The target is the cysteine metabolism repressor: MKVSTKGRYALRLMVDLGVNGGEDKYISLKDISARQNISIKYLEQIVTPLHRAGLVRSVRGAQGGYRLSRKADKYTAGEILRAIEGSFAPIACLETPENECERYHDCATVGFWEGMYKVISDYVDSVSLKQLIDEHMSRQCPGCQEK

The starting design is a 75-residue minibinder: DLFRRFRETRARRFRNSALQDEAFEEYQALVRREGETEELDDAFEARTEPLEAELERIDAELADLRRRIRAARAA

Modelled complex:
Amino acid sequence: MKVSTKGRYALRLMVDLGVNGGEDKYISLKDISARQNISIKYLEQIVTPLHRAGLVRSVRGAQGGYRLSRKADKYTAGEILRAIEGSFAPIACLETPENECERYHDCATVGFWEGMYKVISDYVDSVSLKQLIDEHMSRQCPGCQEK
Amino acid sequence: DLFRRFRETRARRFRNSALQDEAFEEYQALVRREGETEELDDAFEARTEPLEAELERIDAELADLRRRIRAARAA
């Protein structure tokens, strides 16, 4: 299953907000654009679904921008990606809560797809935004990461 | 029938995402070669605006179909 370019940049945007402002400071799209080398027009397309999902807060005006809605350790990578991608289910049968697919019992490979869906979901839901931020910071300064 | 429509609408969402990625990749290549300009930004917006509108309609349709499938099973 391929993660879209928007999905990849949504994670980068959320890390950028966490590093540079967290819950405390609104960060303009101009600042993010300069740091990430991404056009403001594209960032607007990425931030809109994140805002709609309640993952960021915004304020308008010359001093406006975006900030995290909550602490970085209260986000999962999965919920950020779902705001963009909708679903990680490899086949449509797995997107209904009660396996409403009429072919469920006749599909020779459904168990394989269920296993894949579980592994993917468990992984993305096990990674917090704080972990992504911490890993980012450690790569920039290996000796600066404190426990 | 409802599930077939759900599967087909889901496939449309994947195609929409691929078209948006293609639009962005082509735009970035032009910006790298020529620098960002108002003309390039406007062309990118013109290309992606209908795709964003379609995506919103697709997501609304998926939500409606999911609700209707659940209701049909409960009956």

The binder's two helices span a site made of target helices and loops. At one end, binder F3, F6, R7 and R10 gather around target A92. At the other, binder F24 and F44 rest against target Y42, with target K41 and Q45 offering polar partners nearby. All structures and binding outcomes here are computational estimates, and none has been measured.

Each trial makes substitutions in the best binder so far, called the parent sequence.

## Trial 1: R13H/E52W/R66N

R13H/E52W/R66N is predicted to strongly disfavor binding. In the parent sequence, R13 hydrogen bonds to the backbone of target I84 and E85, while E52 and R66 form salt bridges with target K6 and E95. The variant cannot be placed reliably on the target, so losing these polar links is only a plausible explanation.

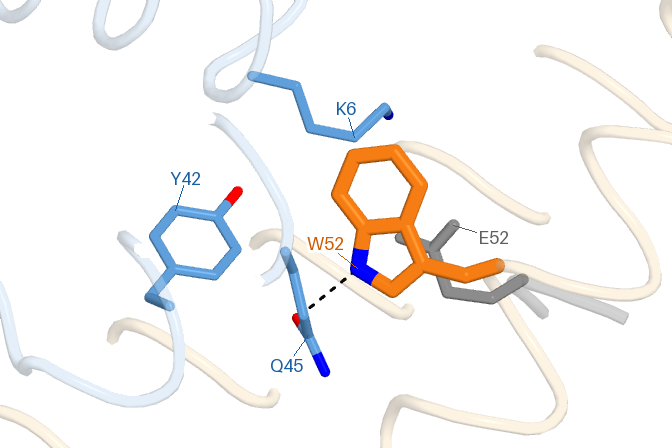
E52W near target K6, Y42 and Q45, with the old side chain in gray, the new one in orange and target residues in blue. Dashes in these pictures mark polar contacts in a single prediction; the text counts only contacts that most of the models share.

## Trial 2: F44I/R66V

Our model suggests that F44I/R66V hinders recognition of the target. The substitutions remove the ring that rests on target Y42 and the charge that pairs with target E95. Either could matter, but there is no trustworthy bound structure to consult.

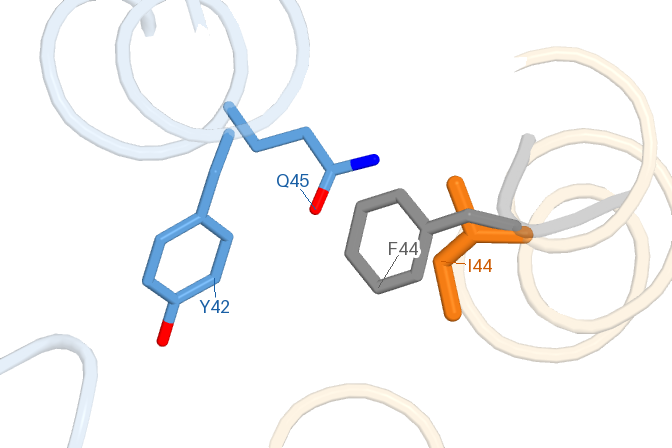
F44I laid onto the parent sequence's pose, beside target Y42 and Q45.

## Trial 3: F14M/S17N/E45R

The modeled complex suggests that F14M/S17N/E45R loosens binding relative to the parent sequence. Binder positions 14 and 17 make at most glancing contact before or after. The likelier cause is E45R, which gives up a salt bridge with target K41 for a positive side chain that finds no lasting partner.

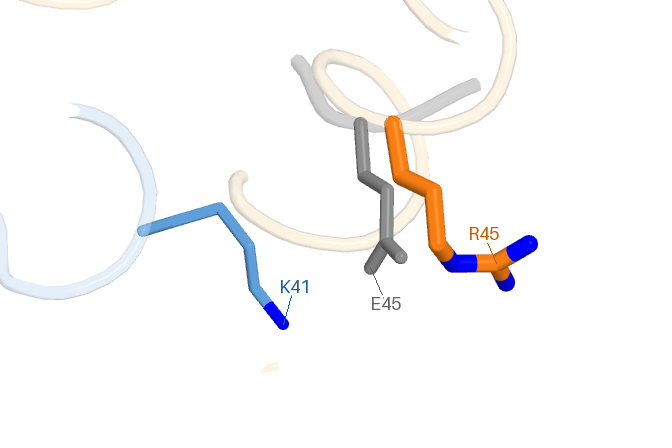
E45R and target K41.

## Trial 4: F24A/Q28M

F24A/Q28M is predicted to favor binding, and the variant becomes the parent sequence. Binder A24 keeps contact with target Y42 but no longer reaches target T5 or Y9. Where Q28 only grazed target Y9 and N37, M28 packs against target I38 and Y42.

Binder E25 also takes over from D21 in bonding to the target T5 side chain, and binder F44 gains target K41 and Q45. Removing a bulky ring and adding a flexible hydrophobic chain may let the helices settle better, though neither substitution is tested alone.

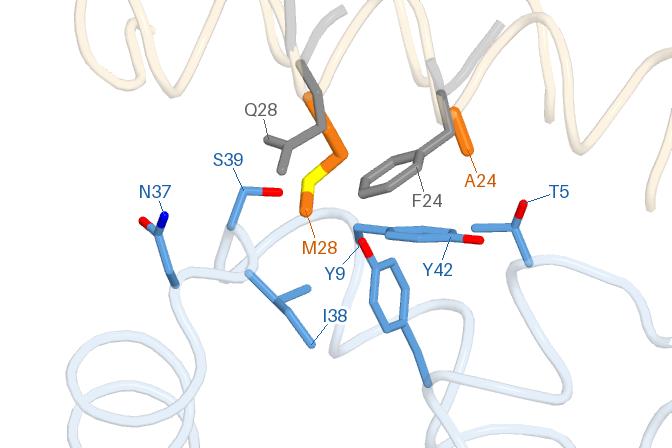
Q28M and F24A with target T5, Y9, N37, I38, S39 and Y42.

## Trial 5: R32M/E36Y

Our model suggests that R32M/E36Y impairs recognition. Binder R32 hydrogen bonds to target Y9, while E36, in the loop between the helices, touches target S39 and bonds to the backbone of target I40 and K41. Neither replacement holds a contact, so the lost hydrogen bonds probably explain the decline.

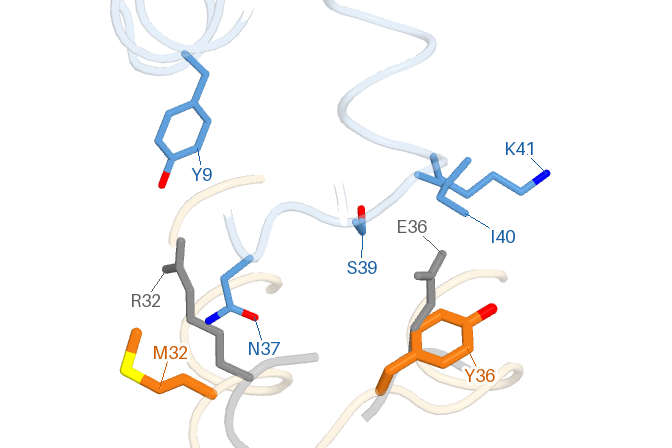
E36Y and R32M with target Y9, N37, S39, I40 and K41.

## Trial 6: F44Y

In the modeled complex, F44Y loosens binding. Tyrosine keeps the packing against target K41, Y42 and Q45 and even adds a hydrogen bond to that glutamine. The contacts do not explain the loss, a reminder that an extra hydrogen bond need not be a net gain.

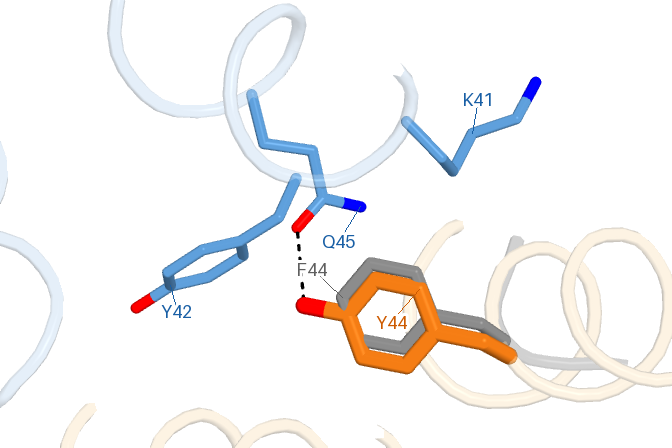
F44Y with target K41, Y42 and Q45.

## Trial 7: E52I

E52I is predicted to favor binding and is carried forward. The binder trades a salt bridge with target K6 for packing against target Q45. Exposed salt bridges compete with water and often contribute little, so a compact hydrophobic side chain may be worth more here.

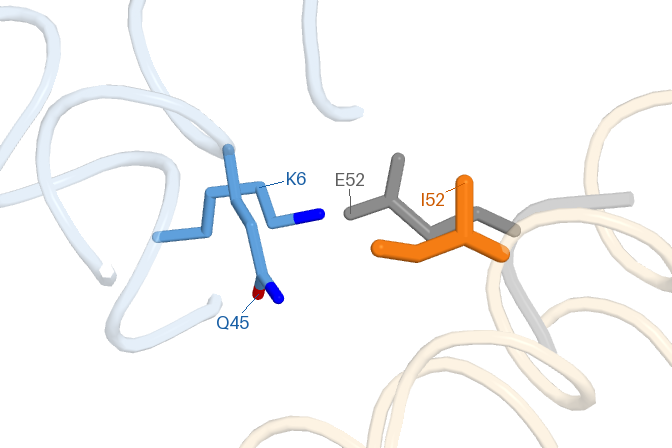
E52I with target K6 and Q45.

## Trial 8: R5Q/Y27H/E56D

Our model suggests that R5Q/Y27H/E56D enhances recognition, and all three substitutions join the parent sequence. Their own contacts hardly change: position 5 stays off the interface, H27 keeps the hydrogen bond and packing with target S39, and D56 keeps a salt bridge with target R52.

Elsewhere, binder F3, V31 and E36 gain packing against target C101, S39 and I40, respectively. The shorter side chains may allow a closer fit, but the credit cannot be divided among them.

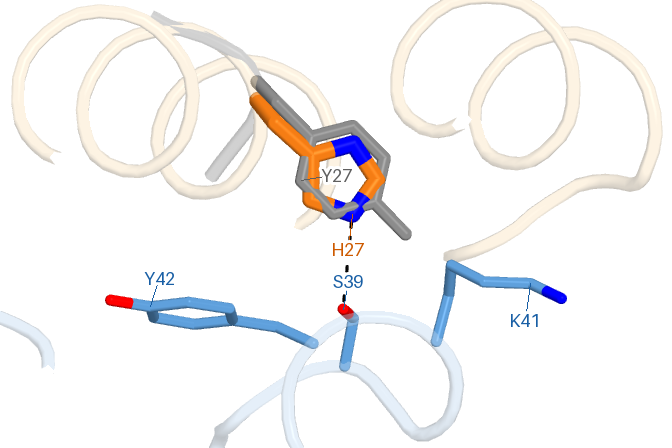
Y27H with target S39, K41 and Y42.

## Trial 9: M28Q

The modeled complex suggests that M28Q leaves binding about the same, so M28 stays. Glutamine still lies against target I38 and Y42, and it adds hydrogen bonds to target S39 and the backbone of target N37. These may only repay the cost of taking its amide out of water.

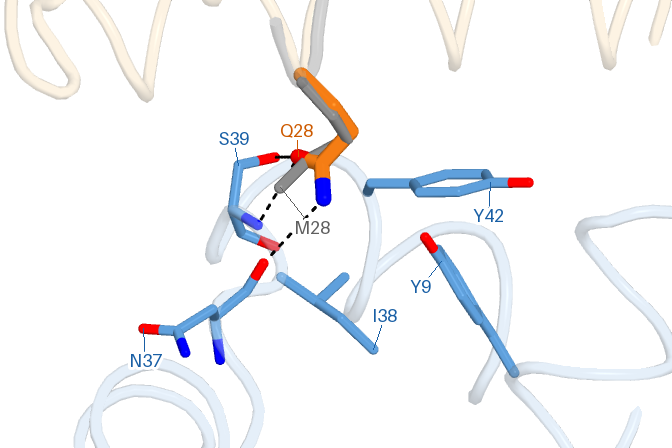
M28Q with target Y9, N37, I38, S39 and Y42.

## Trial 10: R10Q/Q20R/E36K

R10Q/Q20R/E36K is expected to disfavor binding sharply. Binder R10 bonds to the backbone of target A89, packs against target I91 and A92 and pairs with target E95, whereas Q10 only brushes this region. R20 replaces a hydrogen bond to target K6 with a nearby like charge. K36 bonds to target S33 instead of the backbone of target I40 and K41.

The binder shifts, and its F3 loses target A92, C93 and C101. New polar contacts with target K2 and K6 apparently cannot offset so much disruption.

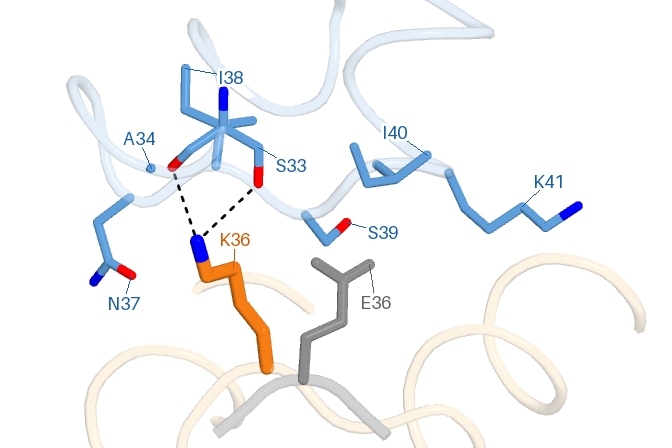
E36K with target S33, S39, I40, K41 and their neighbors.

## Trial 11: E26D/M28H

Our model suggests that E26D/M28H has little effect on recognition, and the parent sequence stands. Binder position 26 has no stable contact either way. Histidine covers target I38, S39 and Y42 as methionine does and adds a bond to that serine's backbone, perhaps balancing contacts lost by binder E25 and V31.

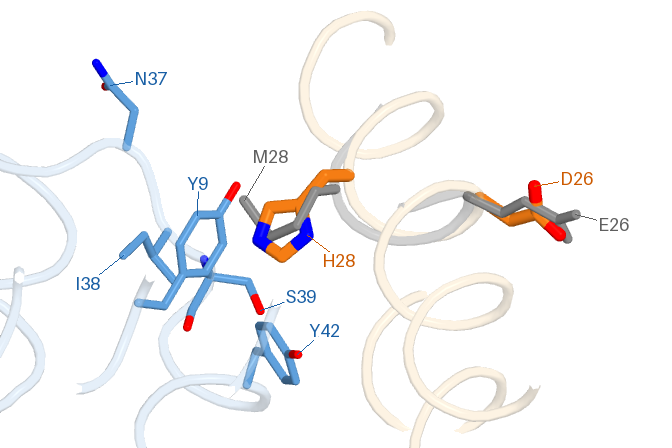
M28H and E26D with target Y9, N37, I38, S39 and Y42.

## Trial 12: D1S/A24G

In the modeled complex, D1S/A24G leaves binding essentially unchanged and is not kept. Binder position 1 remains off the interface, and G24 only skims target Y42, where alanine packed. That methyl group seems to contribute little.

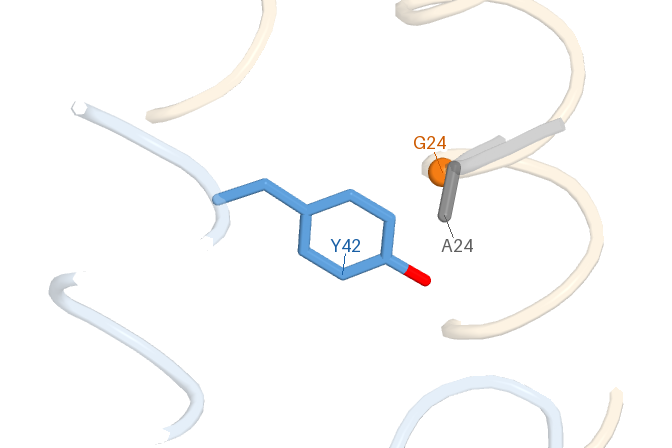
A24G and target Y42.

## Trial 13: D21V/M28L/E36W

D21V/M28L/E36W is predicted to strongly disfavor binding. Binder D21 and E36 both hydrogen bond to the target backbone, at T5 and at I40 and K41, and neither new side chain can accept such bonds. That is a likely cost, but without a dependable structure for the variant, a role for M28L cannot be excluded.

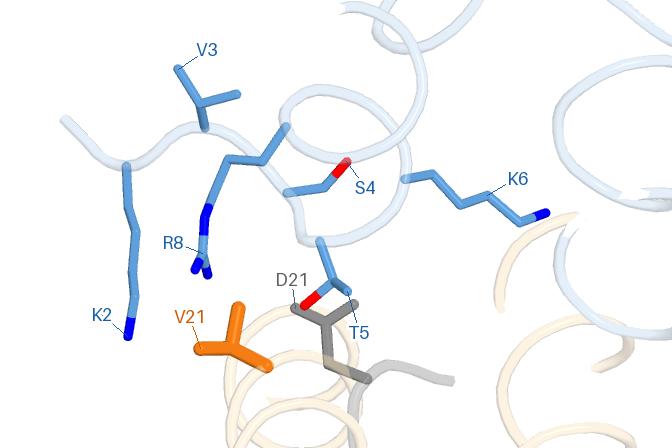
D21V with target K2, V3, S4, T5, K6 and R8.

## Trial 14: Q5R/H27Y/M28Q

Our model suggests that Q5R/H27Y/M28Q hinders recognition. Binder Y27 and Q28 both hydrogen bond to target S39, but binder V31 and E36 lose their packing there, and E36 loses its bond to the target I40 backbone. Since M28Q alone is neutral and position 5 has no lasting contact, suspicion falls on the larger ring at 27, possibly in combination with Q28.

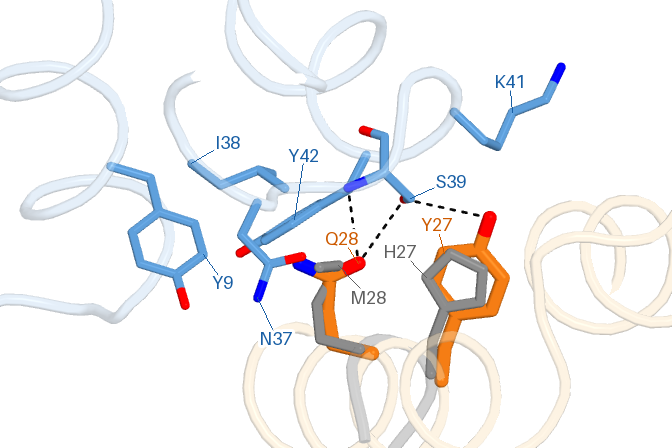
M28Q and H27Y with target Y9, N37, I38, S39, K41 and Y42.

## Trial 15: D21S/R66N/R70Y

The modeled complex suggests that D21S/R66N/R70Y binds about as well as the parent sequence, which is retained. Serine preserves D21's hydrogen bond to the target T5 backbone and also bonds to its side chain. N66 drops the salt bridge with target E95, and Y70 loses a faint contact with target P97. The bridge looks dispensable here, although a new one between binder E25 and target R8 may compensate.

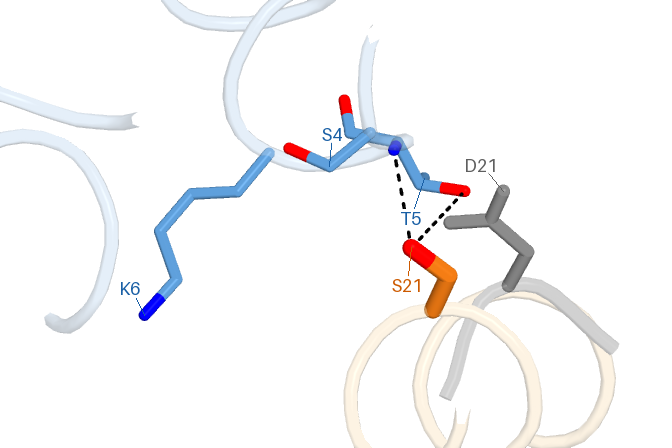
D21S with target S4, T5 and K6.

## Trial 16: R13E/D21Q

R13E/D21Q is predicted to disfavor binding. Binder Q21 maintains the contacts with target S4 and T5, but E13 loses arginine's bonds to the backbone of target I84 and E85, and binder F3 lifts off its patch. The charge reversal is the likelier cause, since glutamate cannot donate hydrogen bonds to backbone carbonyls.

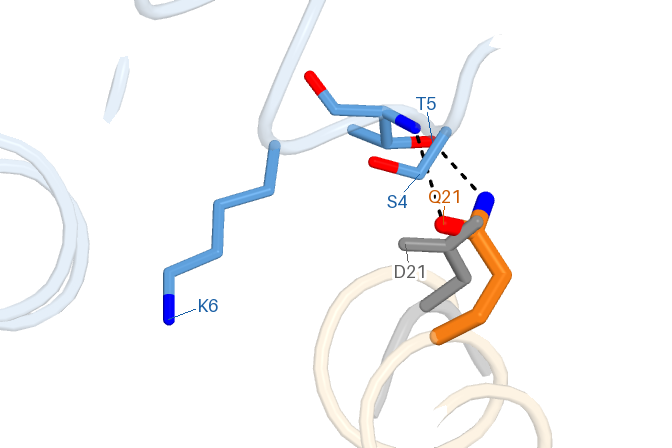
D21Q with target S4, T5 and K6.

## What this target wants

The best design comes from trial 8 and carries R5Q/F24A/Y27H/Q28M/E52I/E56D: DLFRQFRETRARRFRNSALQDEAAEEHMALVRREGETEELDDAFEARTEPLIAELDRIDAELADLRRRIRAARAA

Its interface is modeled with confidence, and its predicted binding is far better than the starting design's.

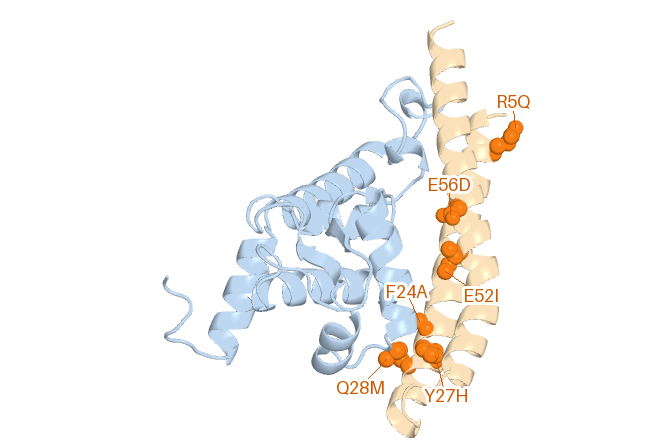
The final complex, with the target in pale blue, the binder in pale orange and side chains that differ from the start as orange spheres.

Around target A92, the predictions favor designs that retain the binder's aromatic F3 and F6, with arginines at 10 and 13 reaching the target backbone. They also favor a hydrogen bond acceptor at binder position 21 for target T5, and glutamate at 36 for target I40 and K41. These preferences are inferred from contacts and combined substitutions.

Around target Y42 and Q45, the predictions favor a small binder residue at 24, histidine at 27, phenylalanine at 44 and isoleucine at 52, the last two supported by single substitutions. Position 28 accepts methionine, glutamine or histidine, all of which pack against target I38 and Y42.

They argue against tyrosine at binder position 44, positive charges at 20 and 45 facing the target's lysines, and substitutions that remove the binder's hydrogen bonds to the target backbone.